The target is a STAS/SEC14 domain-containing protein from Streptomyces, and the sequence used may represent a single domain of it. Its binding site combines strand residues near the N terminus with a helix near the C terminus.

Target sequence: MAGSARARIIALAGRRSWIVVEGRLPRSAAPYLSAVLRERCGQQAVVFLDLRQAQLSGAQEPRGAFLPDGPRVFHVMAEEPWRSLLARDRRVRWHGCAEEAWQAWCSGP

The binder is a 123-residue nanobody (VHH), numbered sequentially along the chain rather than by an antibody scheme.

Starting binder sequence: QVQLVESGGGLVQAGGSLRLSCTASGRTSSIYEMAWFRQAPGKERDRVSAIDWFGNLKWYHDSVKGRFTISRDNAKNTVYLQMNSLKPEDTAVYYCAAMTLADSTPTSGSAYWGQGTQVTVSS

Here is the predicted structure of the unmutated complex.
């Protein structure tokens, strides 16, 4: 594999999970990330996703499907280029830091 | 695998203060969050405040924000809820909860609950 990324679940409560993705994704990042997330959280209603330490390898297809079907909402912590790449997914809610995302986590659903 | 012991409840007049304590024991390395919930008669159990296991991220329900403070003593595996400016509507049984990840394959989490401690705020 060209990439070295890992996805870790660091919290689970009811139908929500908090996932951290770290490391370098392969060049075809969309199918990789979608498959990994489907396995970790495809059955969850709400996913908190920290991509701040997830590195892309080169240019990505702008219309790539990075996030799996299943979850209703993704609370995403990320910067560019992730914000541009995920901009079309209407399930995404952006957070600037862990403290902001924590407020949403605790307020749930 | 996790046991929680609460203390500090009681009867207090409106405007008063109480400090709740919750000490975790057992397999505490699996805990990622500690929280306080409360349940008044005839009502559902509501989350009041939460703190992540390392003590860095704190949350408060809007109804208690500015009056209640959650804190953690890492050395004692103890979480505190300082409750100031108490109101009759704060009357409830307060429960400590610890949220954990499964040890072998974290596909679900478990919650562990204390026995509850009664807080009664009189007019």

All structures and binding outcomes described here are computed, not measured. Each design is compared with the template, meaning the best design up to that point.

In the starting model, binder Tyr32 (CDR1) and Leu101 (CDR3) cover the target strand around Ala11 and Leu12. Binder Glu33 (CDR1) and the CDR2 residues Asp52, Leu57, Lys58 and Trp59 meet the target helix between Ala98 and Ser107.

The first design combines T100A and G109S in CDR3, and predicted binding improves. Binder Thr100 only grazes target Leu12, and alanine makes no persistent contact. Gly109 is equally marginal, but serine packs against Leu12 and hydrogen-bonds to its backbone, while binder Pro106 gains contact with target Ile9. The new bond is a plausible source of the gain, although neither substitution is tested alone. This design becomes the template.

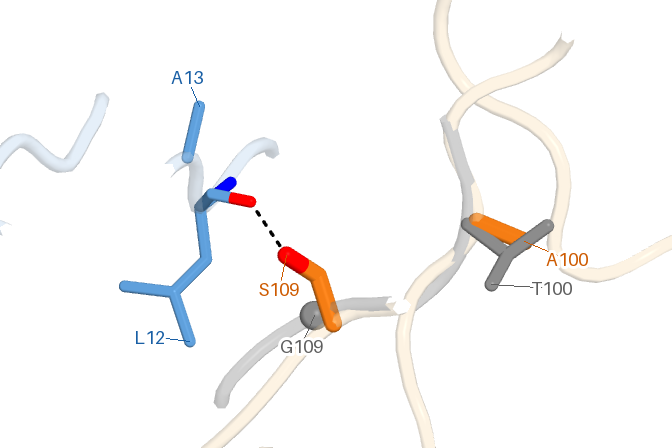
G109S and T100A beside target Leu12 and Ala13, with old side chains in gray, new ones in orange and target residues in blue. Dashes in these pictures mark polar contacts in a single prediction; the description keeps to bonds found in a majority of the models.

Following G55E in CDR2, the target is expected to be bound about as well as by the template. Binder Gly55 has no stable target contact. The glutamate lies near target Asp50, a like charge, apparently at little cost. The template is unchanged.

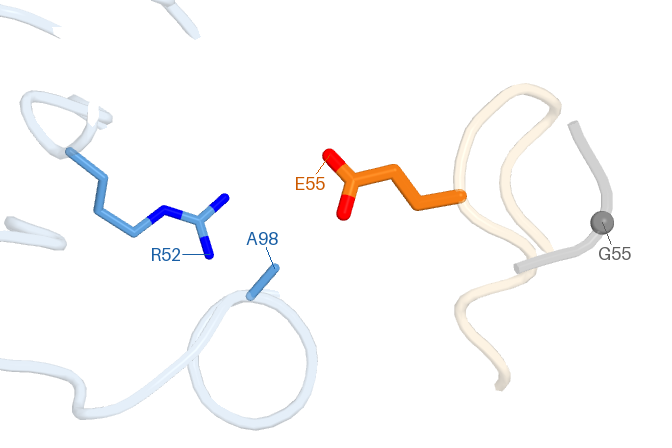
G55E with target Arg52 and Ala98, the old binder overlaid on the new pose.

The binder with W53G, also in CDR2, is predicted to outbind the template. Neither tryptophan nor glycine maintains contact with the target, so the contacts do not explain the gain. Removing a bulky ring and adding backbone freedom may help the loop settle. W53G is carried forward.

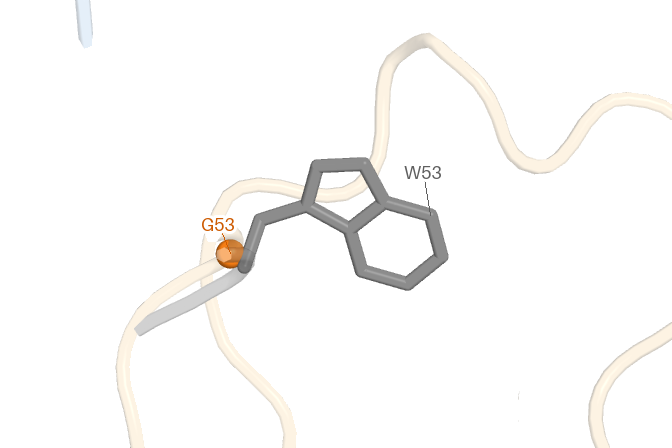
W53G, with no target residue near enough to be drawn.

In the computational screen, E33D (CDR1) with S109A (CDR3) is predicted to weaken binding greatly. In the template, binder Glu33 packs against target Trp102 and hydrogen-bonds to Trp105, and binder Ser109 bonds to the backbone of target Leu12. The variant cannot be placed reliably on the target. Aspartate has a shorter reach and alanine lacks a hydroxyl, so either could be responsible. Neither is kept.

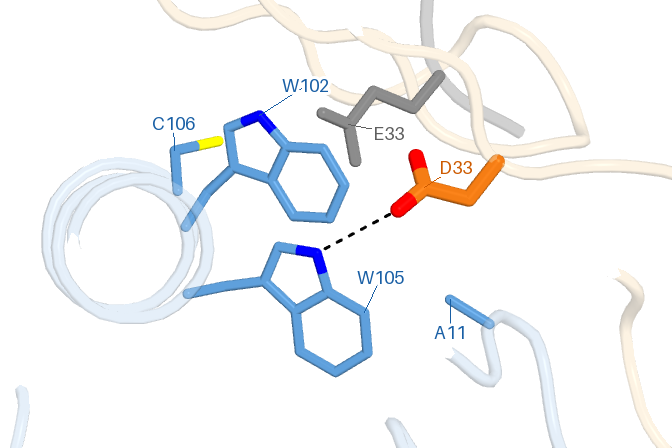
E33D with target Ala11, Trp102, Trp105 and Cys106.

When G55E is introduced into the template that now carries Gly53, predicted binding holds. Where glycine makes no lasting contact, glutamate forms a salt bridge with target Arg52 but also lies close to target Asp50. Attraction and repulsion may offset each other, or both may be weak. Gly55 is retained.

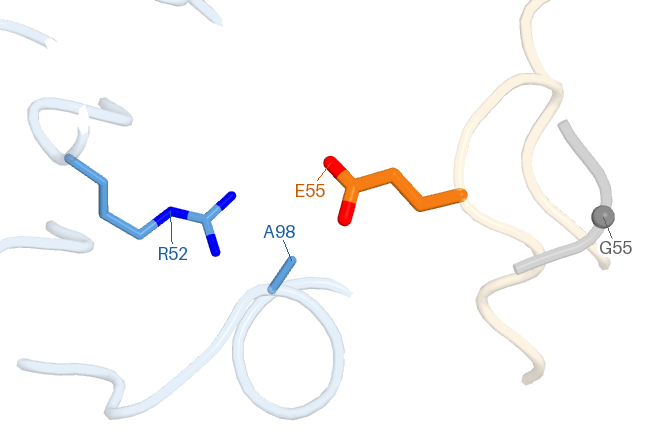
G55E in the Gly53 background with target Arg52 and Ala98, the old binder overlaid on the new pose.

Following D52S in CDR2, the target is expected to be bound better than by the template. Both aspartate and serine pack against target Trp102. The difference appears at nearby binder Phe54, which gains contacts with target Ile10, Ala11 and Trp18. Replacing a carboxylate with a small neutral group probably lets the loop settle onto this hydrophobic patch. This design becomes the template.

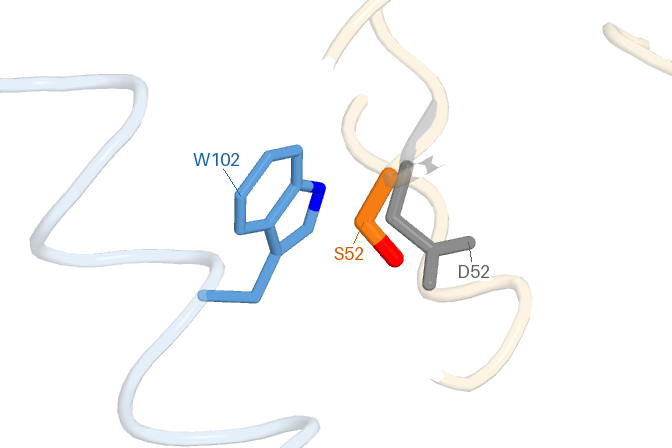
D52S beside target Trp102.

The binder with S52G is predicted to underperform the template. Serine rests against target Trp102, whereas glycine scarcely reaches it. Some side-chain volume therefore seems useful here, and glycine may also loosen the loop. Ser52 stays.

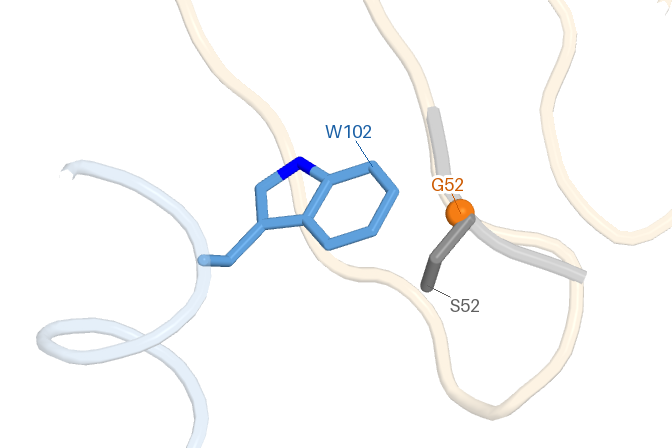
S52G beside target Trp102.

M99F in CDR3 is predicted to leave binding essentially unchanged. Neither methionine nor phenylalanine at this binder position contacts the target consistently, so the added ring appears to have nothing to engage. The substitution is not adopted.

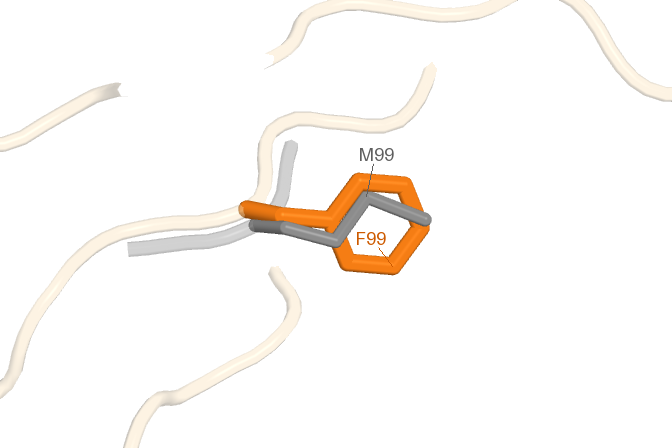
M99F, with no target residue within drawing distance.

With L57I and W59T together in CDR2, predicted binding worsens sharply. Binder Leu57 normally packs against target Ala98, Glu99 and Trp102, and its backbone hydrogen-bonds to Trp102. Binder Trp59 covers target Gln103 and Cys106 and bonds to Ser107. No dependable binding mode emerges for the variant. Altered branching at position 57 and loss of the ring at 59 could each undermine the hold on the helix, and both are discarded.

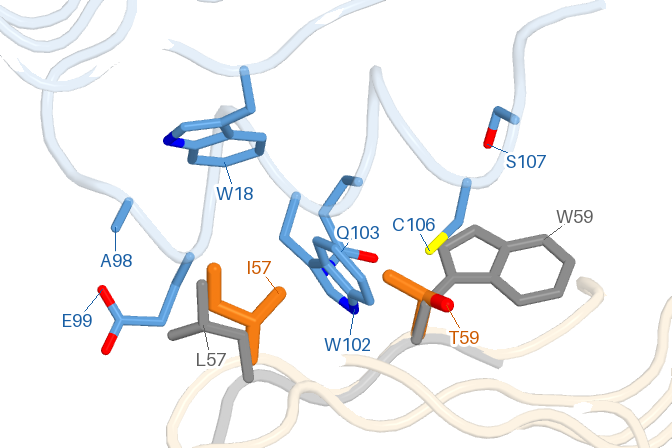
L57I and W59T overlaid on the earlier design's pose, with target Trp18, Ala98, Glu99, Trp102, Gln103, Cys106 and Ser107.

Following Y32M in CDR1, the target is expected to be bound less well than by the template. Methionine preserves the packing of tyrosine against target Ala11 and Leu12 but loses the hydrogen bond to the Leu12 backbone. That loss may contribute, and a new contact between binder Met99 and target Ala13 does not compensate. Tyr32 is retained.

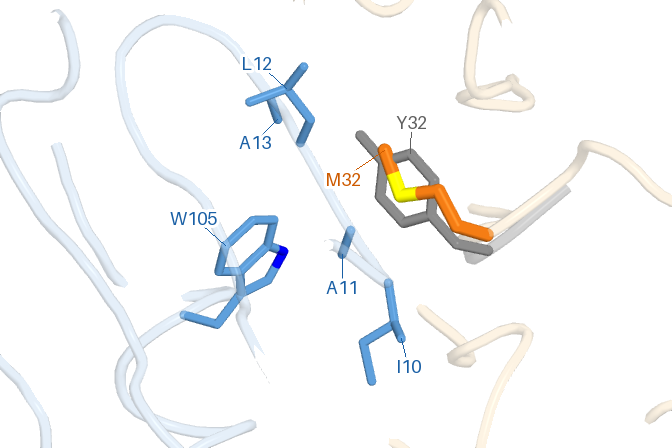
Y32M with target Ile10 to Ala13 and Trp105.

The binder with S52T (CDR2) and S108D (CDR3) is predicted to fall far short of the template. Thr52 still packs against target Trp102, and binder position 108 remains only lightly in touch with target Leu12. However, binder Glu33 loses its bond to target Trp105, and binder Phe54 loses contact with Trp102. The extra methyl of threonine may crowd these neighbors, though an effect of the aspartate cannot be excluded. The template stands.

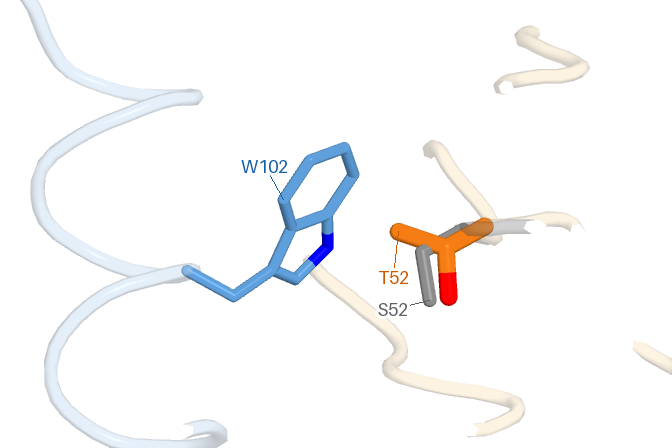
S52T beside target Trp102.

In the screen, E33M (CDR1) with L101F (CDR3) is predicted to weaken binding markedly. Methionine still packs against target Trp102 but lacks the hydrogen bond from glutamate to Trp105. Binder Leu101 spans target Ile10, Ala11 and Leu12, whereas phenylalanine reaches only Ile10. Contacts with both helix and strand are thus lost, and their contributions cannot be separated. Neither substitution is kept.

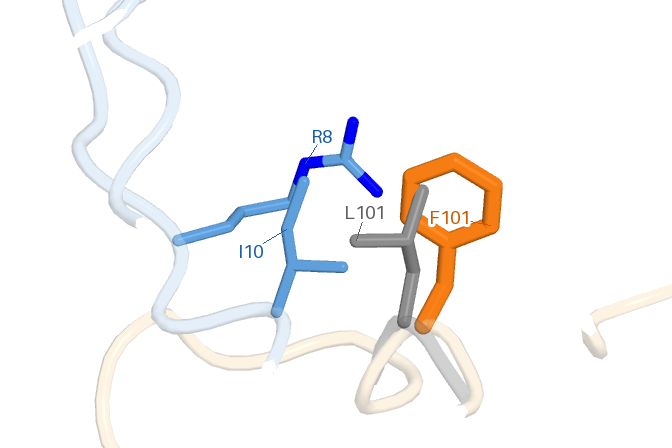
L101F with target Arg8 and Ile10, the old binder overlaid on the new pose.

With S52W, predicted binding worsens greatly. Serine contacts only target Trp102, while tryptophan also reaches Ile10, Ala11 and Trp18, and binder Trp59 gains contact with Trp102. At the same time, binder Phe54 loses its packing against target Ala11, Trp18 and Trp102. The large ring seems to take over a patch that Phe54 fills better. Ser52 remains.

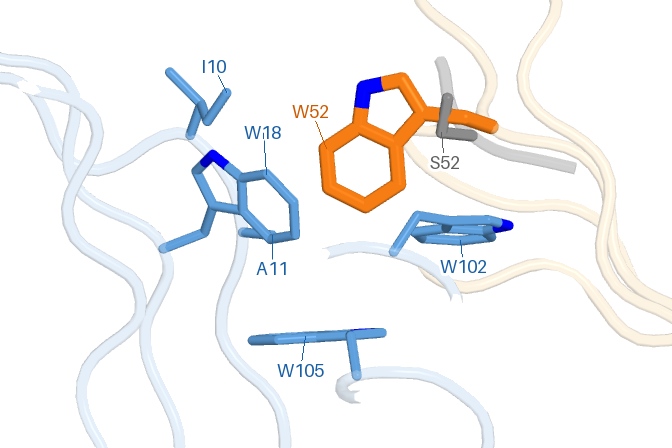
S52W with target Ile10, Ala11, Trp18, Trp102 and Trp105.

Following Y32V (CDR1) and A50I (CDR2), the target is expected to be bound more weakly than by the template. Valine keeps contact with target Ala11 but neither packs against nor bonds to Leu12. Isoleucine packs against target Cys106, which alanine only brushes. Binder Arg47 gains a bond to the Cys106 backbone and binder Met99 meets target Ala13, but binder Glu33 loses target Trp102 and binder Leu101 loses target Ile10 and Ala11. The losses appear to outweigh the gains, and the pair is dropped.

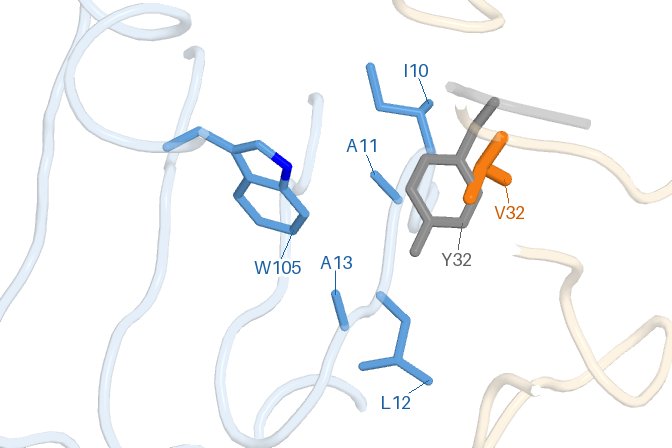
Y32V with target Ile10 to Ala13 and Trp105.

The binder with Y32E is predicted to underperform the template by a wide margin. Like tyrosine, glutamate packs against target Ala11 and Leu12 and bonds to the Leu12 backbone. Binder Met99 gains target Ala13, while binder Pro106 loses target Ile9. These small shifts hardly explain so large a decline. A charge against this nonpolar strand may be costly, and the hydrogen bond alone appears insufficient. The template keeps Tyr32.

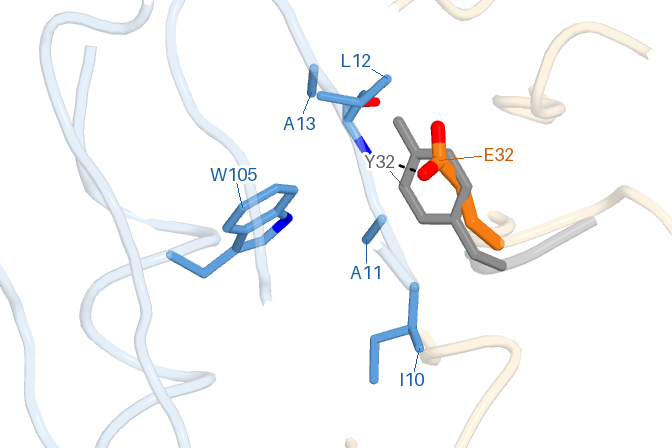
Y32E with target Ile10 to Ala13 and Trp105.

L57W (CDR2) with T107S (CDR3) is predicted to weaken binding severely. Binder Leu57 lies against target Ala98, Glu99 and Trp102, whereas binder Thr107 merely grazes target Leu12. The variant has no credible pose. Excess bulk against the helix is the likelier cause, but the substitutions are not tested separately. Neither is carried forward.

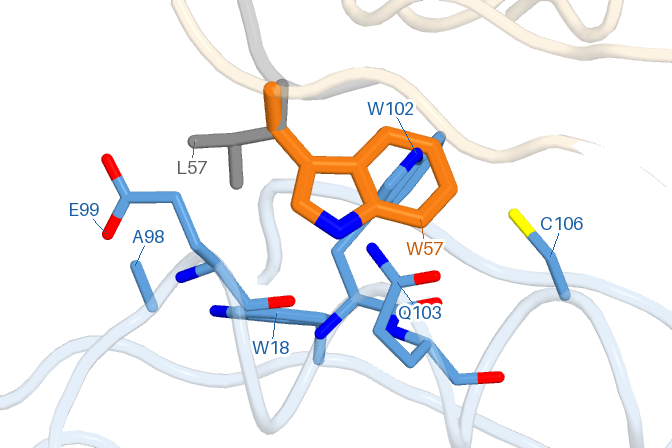
L57W overlaid on the earlier design's pose, with target Trp18, Ala98, Glu99, Trp102, Gln103 and Cys106.

With S108K in CDR3, predicted binding holds. Serine and lysine alike make only glancing contact with target Leu12, suggesting a peripheral position with room for a long, positively charged side chain. The template is unchanged.

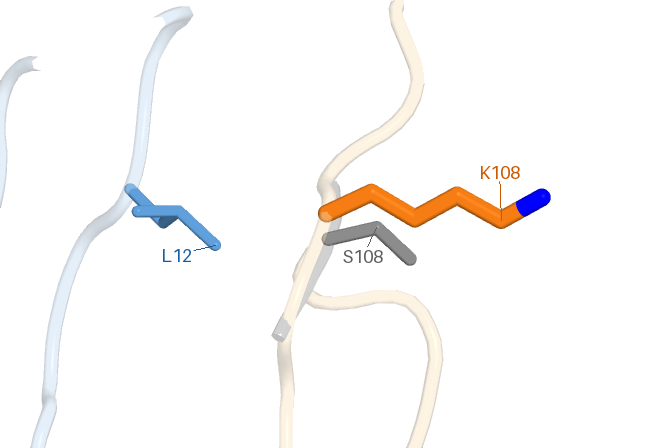
S108K beside target Leu12.

Following W59E, the target is expected to be bound far worse than by the template. Tryptophan packs against target Gln103 and Cys106 and hydrogen-bonds to Ser107, whereas the glutamate variant cannot be positioned with confidence. This single substitution shows that a change at binder position 59 is enough to disrupt the modelled complex, probably because the broad ring is needed on the helix. Trp59 stays.

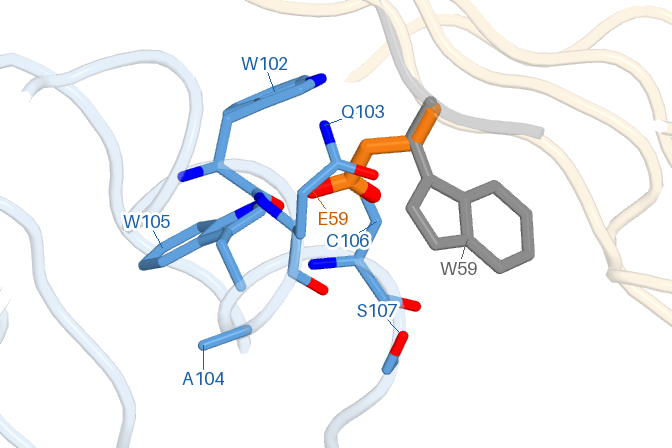
W59E overlaid on the earlier design's pose, with target Trp102 to Ser107.

The binder with Y32W is predicted to underperform the template. Tryptophan retains contact with target Ala11 and Leu12 and extends to Ala13, Trp102 and Trp105. It lacks the bond from tyrosine to the Leu12 backbone, however, and binder Glu33 loses its bond to target Trp105. The wider packing does not seem to repay these losses, and Tyr32 is kept.

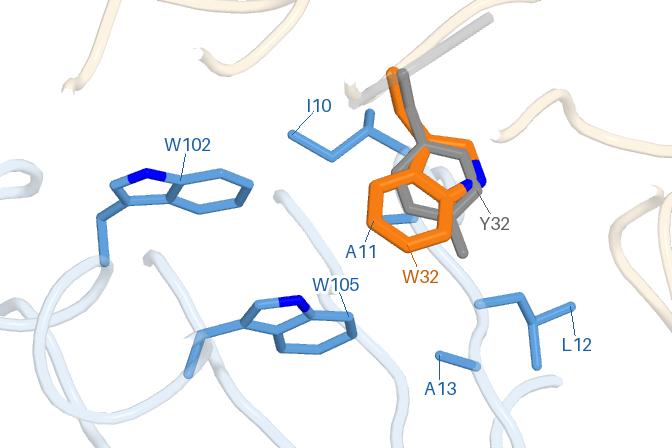
Y32W with target Ile10 to Ala13, Trp102 and Trp105.

The best design overall carries D52S, W53G, T100A and G109S. It is predicted to bind far better than the starting nanobody, and its interface is modelled with confidence.

Final binder sequence: QVQLVESGGGLVQAGGSLRLSCTASGRTSSIYEMAWFRQAPGKERDRVSAISGFGNLKWYHDSVKGRFTISRDNAKNTVYLQMNSLKPEDTAVYYCAAMALADSTPTSSSAYWGQGTQVTVSS

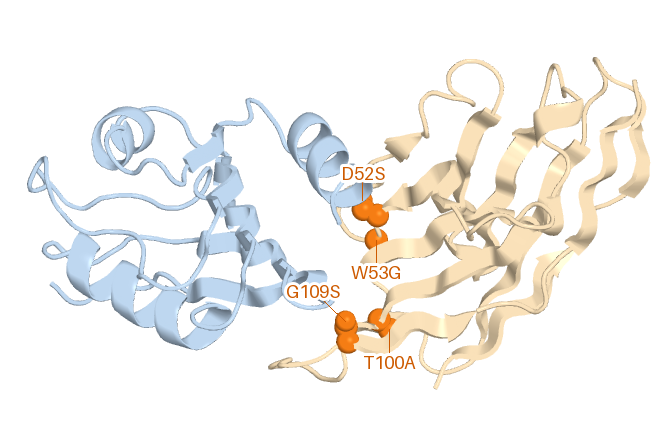
The final complex, with the target in pale blue, the binder in pale orange and side chains that differ from the start as orange spheres.

The predictions favor a binder that holds the target's strand and helix together. Along the strand at target Ile9 to Leu12, they favor nonpolar packing from binder Leu101 and Pro106, with Tyr32 and Ser109 bonding to the Leu12 backbone. Tyrosine surpasses every alternative tried at position 32, apparently by combining that bond with a neutral ring of suitable size.

On the helix, the favored binder residues are Glu33, which reaches target Trp105, Leu57 against target Trp102, and Trp59 over target Gln103 and Cys106, supported by a bond from the binder Lys58 backbone to Gln103. Support is most direct for Trp59, since positions 33, 57, 101 and 109 change only in pairs. Between strand and helix, the models favor a small neutral serine at binder position 52 and glycine at 53, with Phe54 covering target Ile10, Ala11, Trp18 and Trp102.

The changes tried alone at binder positions 55, 99 and 108 make little predicted difference. The predictions disfavor negative charge at 32, 52 and 59, removal of the side chain at 52, and larger rings that gain contacts at the expense of their neighbors' packing or hydrogen bonds.